Editing a nanobody against an Escherichia coli glycosyltransferase

Target, a glycosyltransferase from Escherichia coli: MNKITAIIVTFNPDLTIFGEILERIASQVDSVLLVDNASDNAALLSKTIMLRENVSPVFLDDNIGLAAAQNLAISKIIDKTNFIILFDQDSLIQDNLIKSLLDDAKKYTKKRRIAGSNWPIFLRPQHYVYLPCYYLLRPIY

Starting nanobody, numbered sequentially along the chain: QVQLQESGGGLVQPGGSLRLSCAASGTTIKDSVLGWYRQAPGKERELVASILTPSQTYYAESVEGRFTISRDNVKNTLYLQMNSLKPEDTAMYYCRDQTTRSWGQGTQVTVSS

This is the structural model for those sequences.
Amino acid sequence: MNKITAIIVTFNPDLTIFGEILERIASQVDSVLLVDNASDNAALLSKTIMLRENVSPVFLDDNIGLAAAQNLAISKIIDKTNFIILFDQDSLIQDNLIKSLLDDAKKYTKKRRIAGSNWPIFLRPQHYVYLPCYYLLRPIY
Amino acid sequence: QVQLQESGGGLVQPGGSLRLSCAASGTTIKDSVLGWYRQAPGKERELVASILTPSQTYYAESVEGRFTISRDNVKNTLYLQMNSLKPEDTAMYYCRDQTTRSWGQGTQVTVSS
């Protein structure tokens, strides 16, 4: 089984839409690691994440910035997953996006195992928008 | 293997108090997001209270002011102090470690005359 872990870093997410964003991601992956960068609305955010069984949260004491939070999340799961995919907190994805990315990535996994190590492949969607063209200027890289 | 063991449930009269405990093994709860859920007969399981790192808490509106969630990192145990209990608090109460995605087996709380 190829395990897929999504990483989401949050800081003051819009809770009127975040529930749907998280559901769309969580339903397409094996687990979500959510790192909250000391949001003011963390208590209400926790209600949203506690409704999803495959979401594992980390709530930070201070906002350490996006890159540091992503690196922290990666370090927690890099040896426990086959695929890592990073999302912004406002990335409403299509229903089949992650399956499509996974299918493409599987064609290349044989080369990464020649040395006998199993490092995860980072999936980077070029297109993750609720609306099509406008959001192509906001890639999740 | 992570295990969560609830205790402290029982039969209590309206207005009474109970303290639920959830002892964890196979994990350290210090940095986990933890919660108490309950399921009344014929109803869906609902979140009652949660505790975040470092110490932020959330309570369902129906229990705010009456229930207090806390943890003891030395004993690796989560607590729910339940005061001013009402018949509508009758339910099976479950401990949840959201970070490890682990559930306890539940402990019954019955509030009746």

All structures and binding effects described here are predictions, and none comes from a measurement.

Problem. The starting nanobody is the first incumbent, the design to beat. It receives P54W in CDR2 and Q98N in CDR3. Its placement on the target is uncertain, so neither old residue has known contacts. Is the pair a predicted upgrade for binding?

Solution. No, it is a predicted downgrade, and both edits are dropped. This design has no reliable placement either, so contacts cannot explain the result.

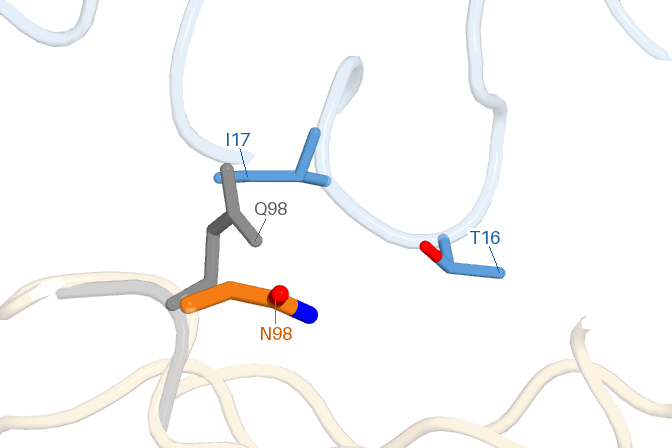
Q98N near target Thr16 and Ile17, with the old binder overlaid on the new pose; close-ups show old side chains in gray, new ones in orange and target residues in blue. Each close-up shows one of several predicted models, with close polar atoms joined by dashes; the text goes by what most predictions agree on, which may be fewer bonds.

Problem. S50D puts a negative charge in CDR2, where the partners of Ser50 are unknown. Does the design gain or lose predicted affinity?

Solution. It loses predicted affinity, and Ser50 stays. Aspartate is costly to bury, but without a dependable structure that explanation is a guess.

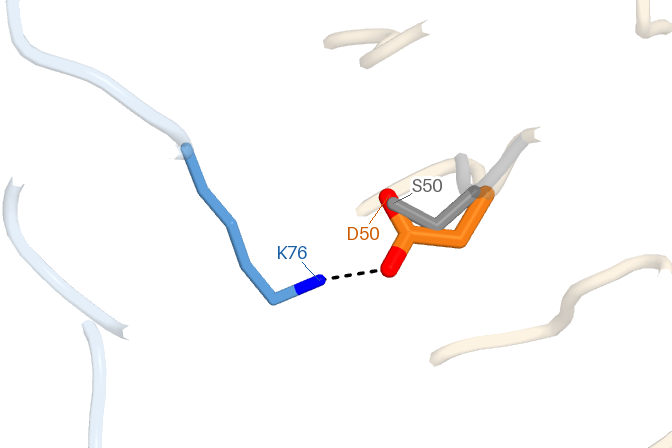
S50D near target Lys76, with the old binder overlaid on the new pose.

Problem. R96H replaces a CDR3 arginine, also without assignable contacts. What does it do to the modelled strength of the complex?

Solution. It weakens the modelled complex, so Arg96 stays. Histidine is shorter and mostly uncharged, though the placement is too uncertain to show whether either difference matters.

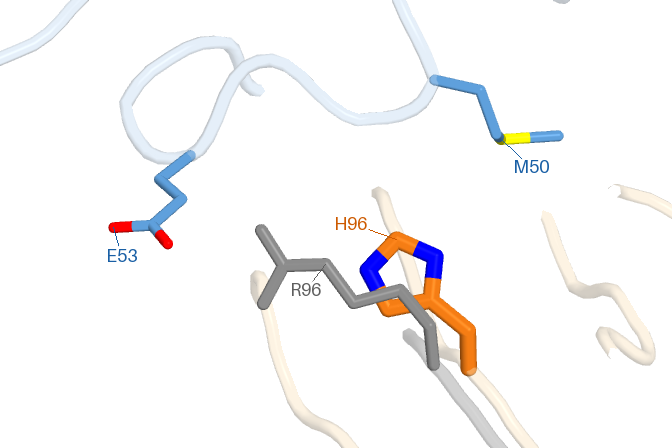
R96H with target Met50 and Glu53.

Problem. T53M exchanges a small polar CDR2 residue, its partners unresolved, for a longer hydrophobic one. Is it an upgrade for predicted binding?

Solution. No, it is a predicted downgrade and is discarded. No trustworthy contacts emerge to say why.

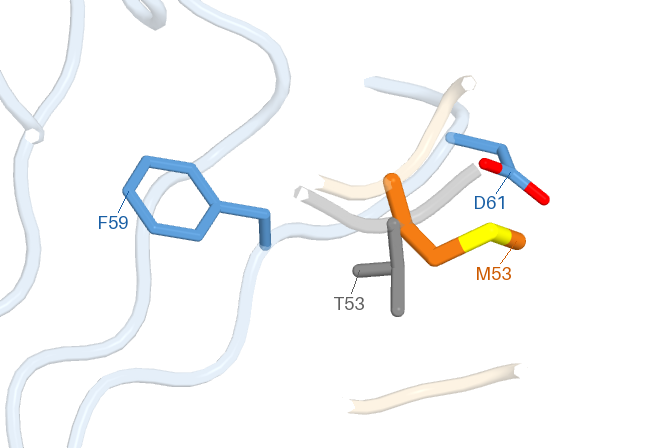
T53M with target Phe59 and Asp61.

Problem. L52Q makes a hydrophobic CDR2 position polar. What Leu52 touches in the incumbent is unclear. Is affinity expected to rise or fall?

Solution. It is expected to fall, and Leu52 stays. The position may prefer a nonpolar side chain, but this design supplies no reliable structure to confirm it.

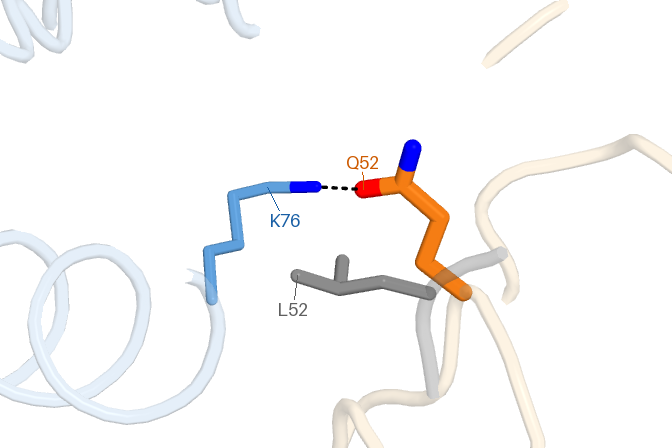
L52Q near target Lys76, with the old binder overlaid on the new pose.

Problem. L52F replaces that same leucine with an aromatic residue. What does this do to the predicted strength of the complex?

Solution. Nothing notable, so the incumbent stands. The design does settle into a definite pose, with Phe52 against target Ala42, Ala43, Ser46 and Phe59. That largely nonpolar patch may explain why phenylalanine is tolerated where glutamine does worse.

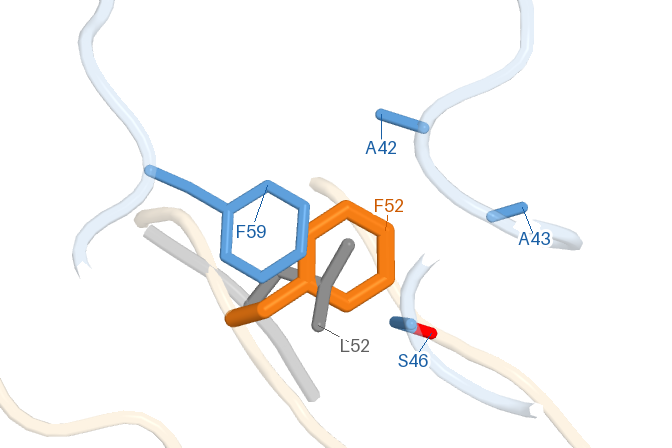
L52F with target Ala42, Ala43, Ser46 and Phe59.

Problem. Q98L swaps a CDR3 glutamine with no established contacts for a hydrophobic residue of similar size. Is it a predicted upgrade over the incumbent?

Solution. Yes, it is a large predicted upgrade, and this design becomes the incumbent. Leu98 rests against target Met50 and Pro57, while its backbone hydrogen-bonds to target Ser56. Leucine probably anchors the loop by covering nonpolar surface that suits the amides of glutamine and asparagine poorly.

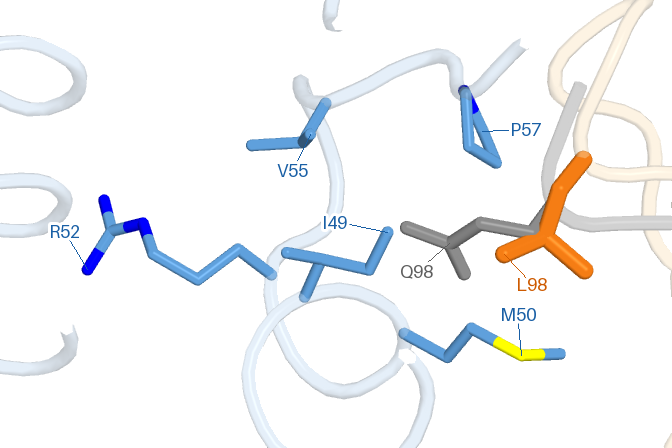
Q98L with target Ile49, Met50, Arg52, Val55 and Pro57.

Problem. In the incumbent, CDR2 residue Thr53 lies against target Phe59. Does T53N gain or lose predicted affinity?

Solution. It gains predicted affinity and is carried forward. Asn53 hydrogen-bonds to the backbone of target Phe59 and to target Asp61, and binder Ser55 also gains a hydrogen bond to that aspartate. The amide seems to reach polar partners that threonine misses, something the methionine tried earlier is ill equipped to do.

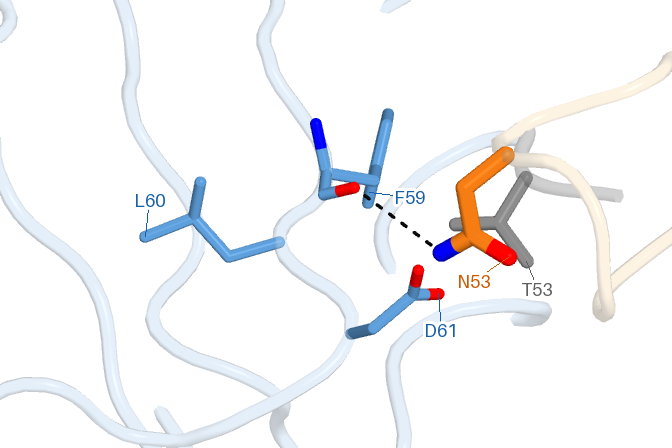
T53N with target Phe59, Leu60 and Asp61.

Problem. R96I and R101G remove both CDR3 arginines. Arg96 hydrogen-bonds to the backbone of target Met50 and Glu53, while Arg101 leans on target Asn54 and bonds to its backbone. What happens to the strength of the modelled complex?

Solution. The modelled complex weakens greatly and loses its defined pose, so neither edit is kept. Isoleucine has no side-chain hydrogen bond donor, and glycine gives up packing while loosening the loop. Either could be responsible.

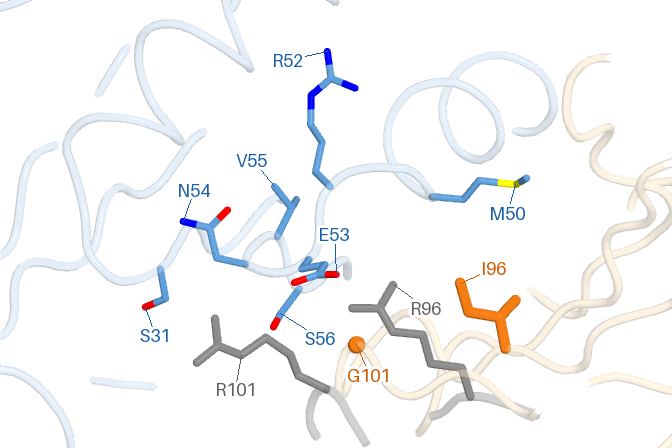
R96I and R101G with target Met50, Arg52, Glu53, Asn54 and nearby residues.

Problem. Tyr58 in CDR2 lies against Ala43 and Lys47 on a target helix. Is Y58H an upgrade for predicted binding?

Solution. No, it is a severe predicted downgrade, and Tyr58 stays. The nanobody can no longer be placed reliably. Histidine's smaller, more polar ring probably makes a poorer cover for the alanine methyl and the hydrocarbon stem of the lysine.

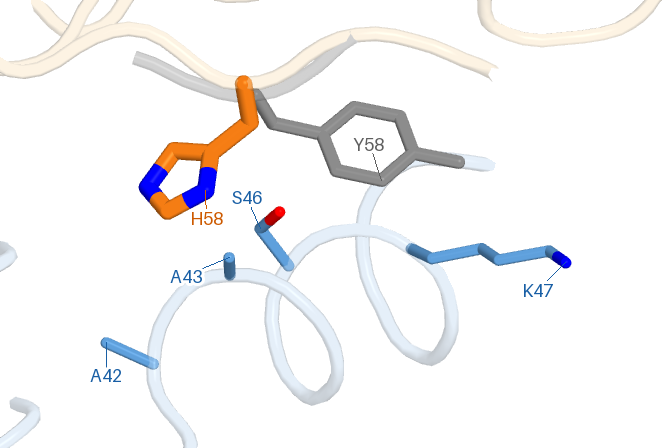
Y58H overlaid on the earlier pose, with target Ala42, Ala43, Ser46 and Lys47.

Problem. L52I and Y58F come together in CDR2. Leu52 contacts target Ser46 and Phe59, and Tyr58 contacts target Ala43 and Lys47. Does the design gain or lose computed affinity?

Solution. It loses a great deal of computed affinity and is discarded. No dependable pose remains, although both edits look conservative. Isoleucine branches closer to the backbone and phenylalanine lacks the hydroxyl, so exact shape may matter here, but the effects cannot be separated.

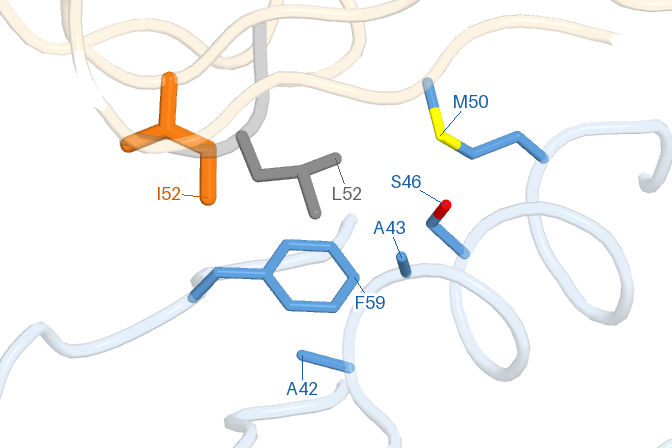
L52I overlaid on the earlier pose, with target Ala42, Ala43, Ser46, Met50 and Phe59.

Problem. Q56K changes a CDR2 glutamine that only grazes target Ala42 and Leu60. Alongside it, R101L replaces the CDR3 arginine that touches target Asn54 and bonds to its backbone. What does the pair do to the predicted strength of the complex?

Solution. It strengthens the predicted complex greatly, and both edits enter the incumbent. Lys56 merely brushes target Ala38, Ser39, Ala42 and Leu60. Leu101 lies against target Asn54 and Ser56, while the arginine's hydrogen bond disappears, as does the contact of binder Trp103 with target Glu53. A snug fit of leucine is a plausible source of the gain, but neither edit is tested alone.

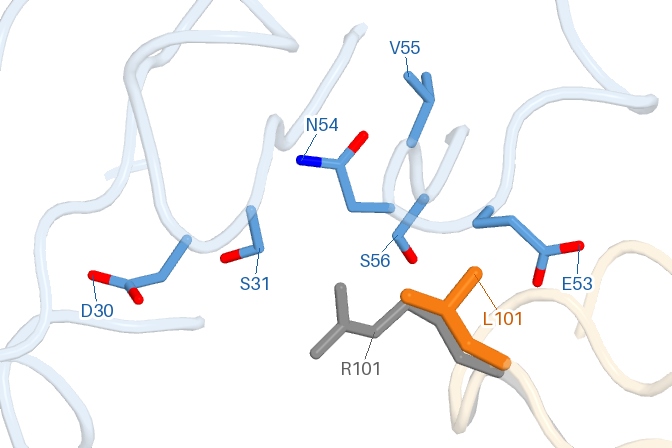
R101L with target Glu53, Asn54, Val55, Ser56 and nearby residues.

Problem. Binder Arg96 now hydrogen-bonds to the backbone of target Met50, Arg52 and Glu53, and Leu101 covers target Asn54 and Ser56. Is R96M with L101S a predicted upgrade?

Solution. No, it is a large predicted downgrade, with no reliable pose, and the incumbent stands. Methionine cannot donate hydrogen bonds to backbone carbonyls, and serine offers little packing surface. Every design lacking Arg96 fares worse than its parent, which suggests that the arginine matters, though here the serine may share the blame.

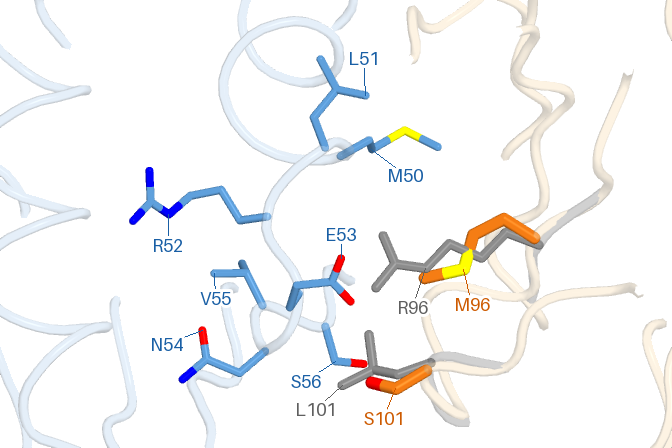
R96M and L101S overlaid on the earlier pose, with target Met50 through Ser56.

Problem. L98F and L101F enlarge both CDR3 leucines. Leu98 touches target Met50 and Pro57 and makes a backbone hydrogen bond to target Ser56, while Leu101 touches target Asn54 and Ser56. Is affinity expected to rise or fall?

Solution. It is expected to fall sharply, so the leucines stay. Phe98 keeps the same partners, Phe101 adds target Ser31 and Val55, and binder Arg96 gains packing against target Glu53. However, binder Tyr37 loses its packing against target Met50 and Leu51, and binder Ser55 loses its bond to target Asp61. The added bulk may shift the nanobody, so that local gains cost contacts elsewhere.

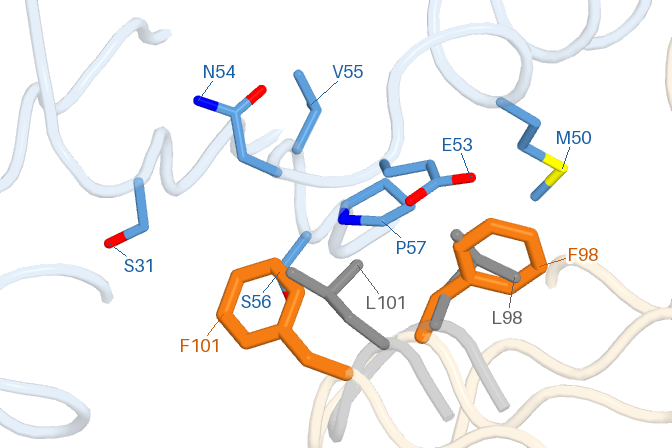
L98F and L101F with target Ser31, Met50 and Glu53 through Pro57.

Problem. L101I moves the branch point of the CDR3 side chain that rests on target Asn54 and Ser56. What does it do to the modelled strength of the complex?

Solution. It weakens the modelled complex, and Leu101 stays. Ile101 still touches target Ser56 but no longer Asn54. Since the two side chains are isomers, shape probably matters here beyond hydrophobicity alone.

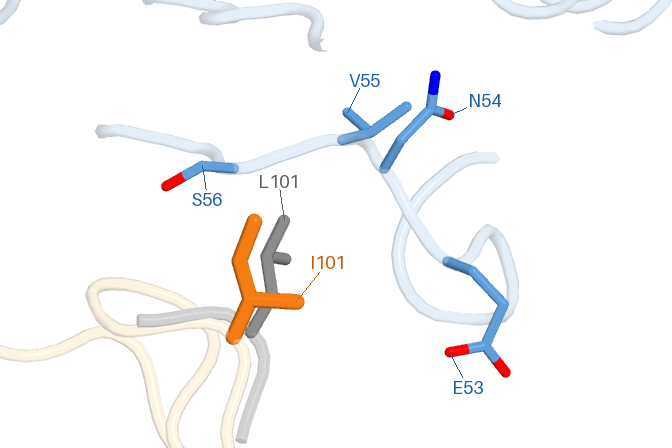
L101I with target Glu53, Asn54, Val55 and Ser56.

Problem. Val33 in CDR1 sits against target Met50, Pro57 and Phe59, and Ser55 in CDR2 hydrogen-bonds to target Asp61. Is V33N with S55N an upgrade for predicted binding?

Solution. No, it is a large predicted downgrade, and both edits are dropped. The placement becomes uncertain. Asn33 would push an amide into a hydrophobic patch, and Asn55 may be too long to reproduce the serine's bond, but their shares of the loss are unknown.

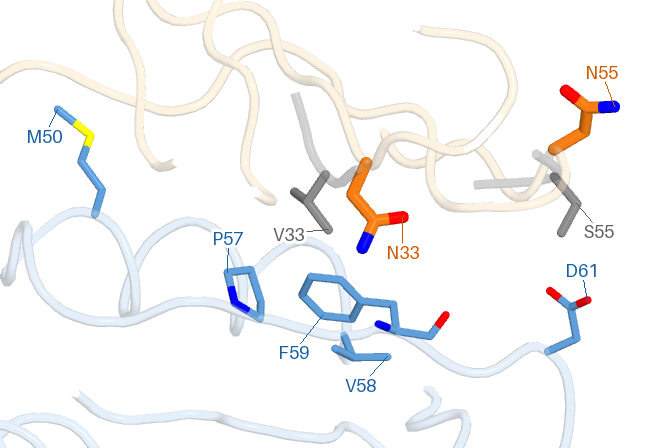
V33N and S55N with target Met50, Pro57, Val58, Phe59 and Asp61.

The best design overall carries T53N, Q56K, Q98L and R101L, and is predicted to bind far better than the start. Its sequence is: QVQLQESGGGLVQPGGSLRLSCAASGTTIKDSVLGWYRQAPGKERELVASILNPSKTYYAESVEGRFTISRDNVKNTLYLQMNSLKPEDTAMYYCRDLTTLSWGQGTQVTVSS

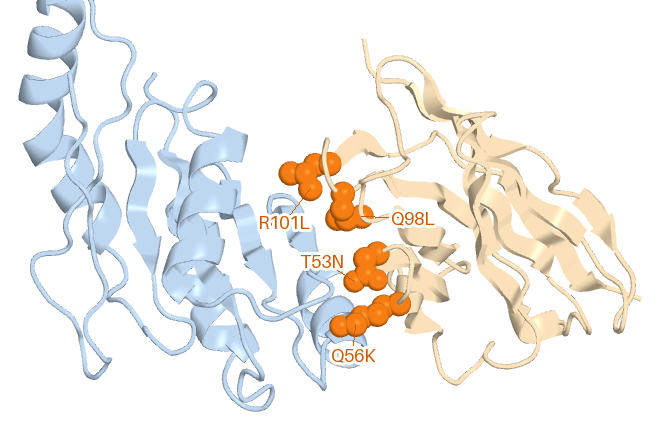
The whole final complex, with the target in pale blue, the binder in pale orange and the side chains changed by T53N, Q56K, Q98L and R101L as orange spheres.

The predictions favor a binder that covers target Met50, Pro57 and Phe59 with moderately sized hydrophobic side chains. Binder Leu98 has the clearest support, and Val33 and Leu52 share the patch. Binder Tyr37, Leu47 and Ser50 also surround target Met50, with the tyrosine hydrogen-bonding to its backbone. On the flanks, the models favor binder Tyr58 against target Ala43 and Lys47, and binder Leu101 against target Asn54 and Ser56.

Around this core, the predictions favor hydrogen bond donors with suitable reach: a long arginine at binder position 96 for the backbone of target Met50, Arg52 and Glu53, and the shorter binder Asn53 and Ser55 for target Asp61. Binder Lys56 is peripheral, and its own contribution is unknown.

The predictions argue against polar replacements at binder position 52, histidine at 58, isoleucine at 101 and the loss of Arg96. Aspartate at binder position 50 and methionine at 53 also fare poorly, though they are tried only in the starting nanobody. Paired edits add more tentative warnings against a polar residue at binder position 33, aromatic bulk at 98 and 101 together, and even conservative swaps at 52 and 58 together.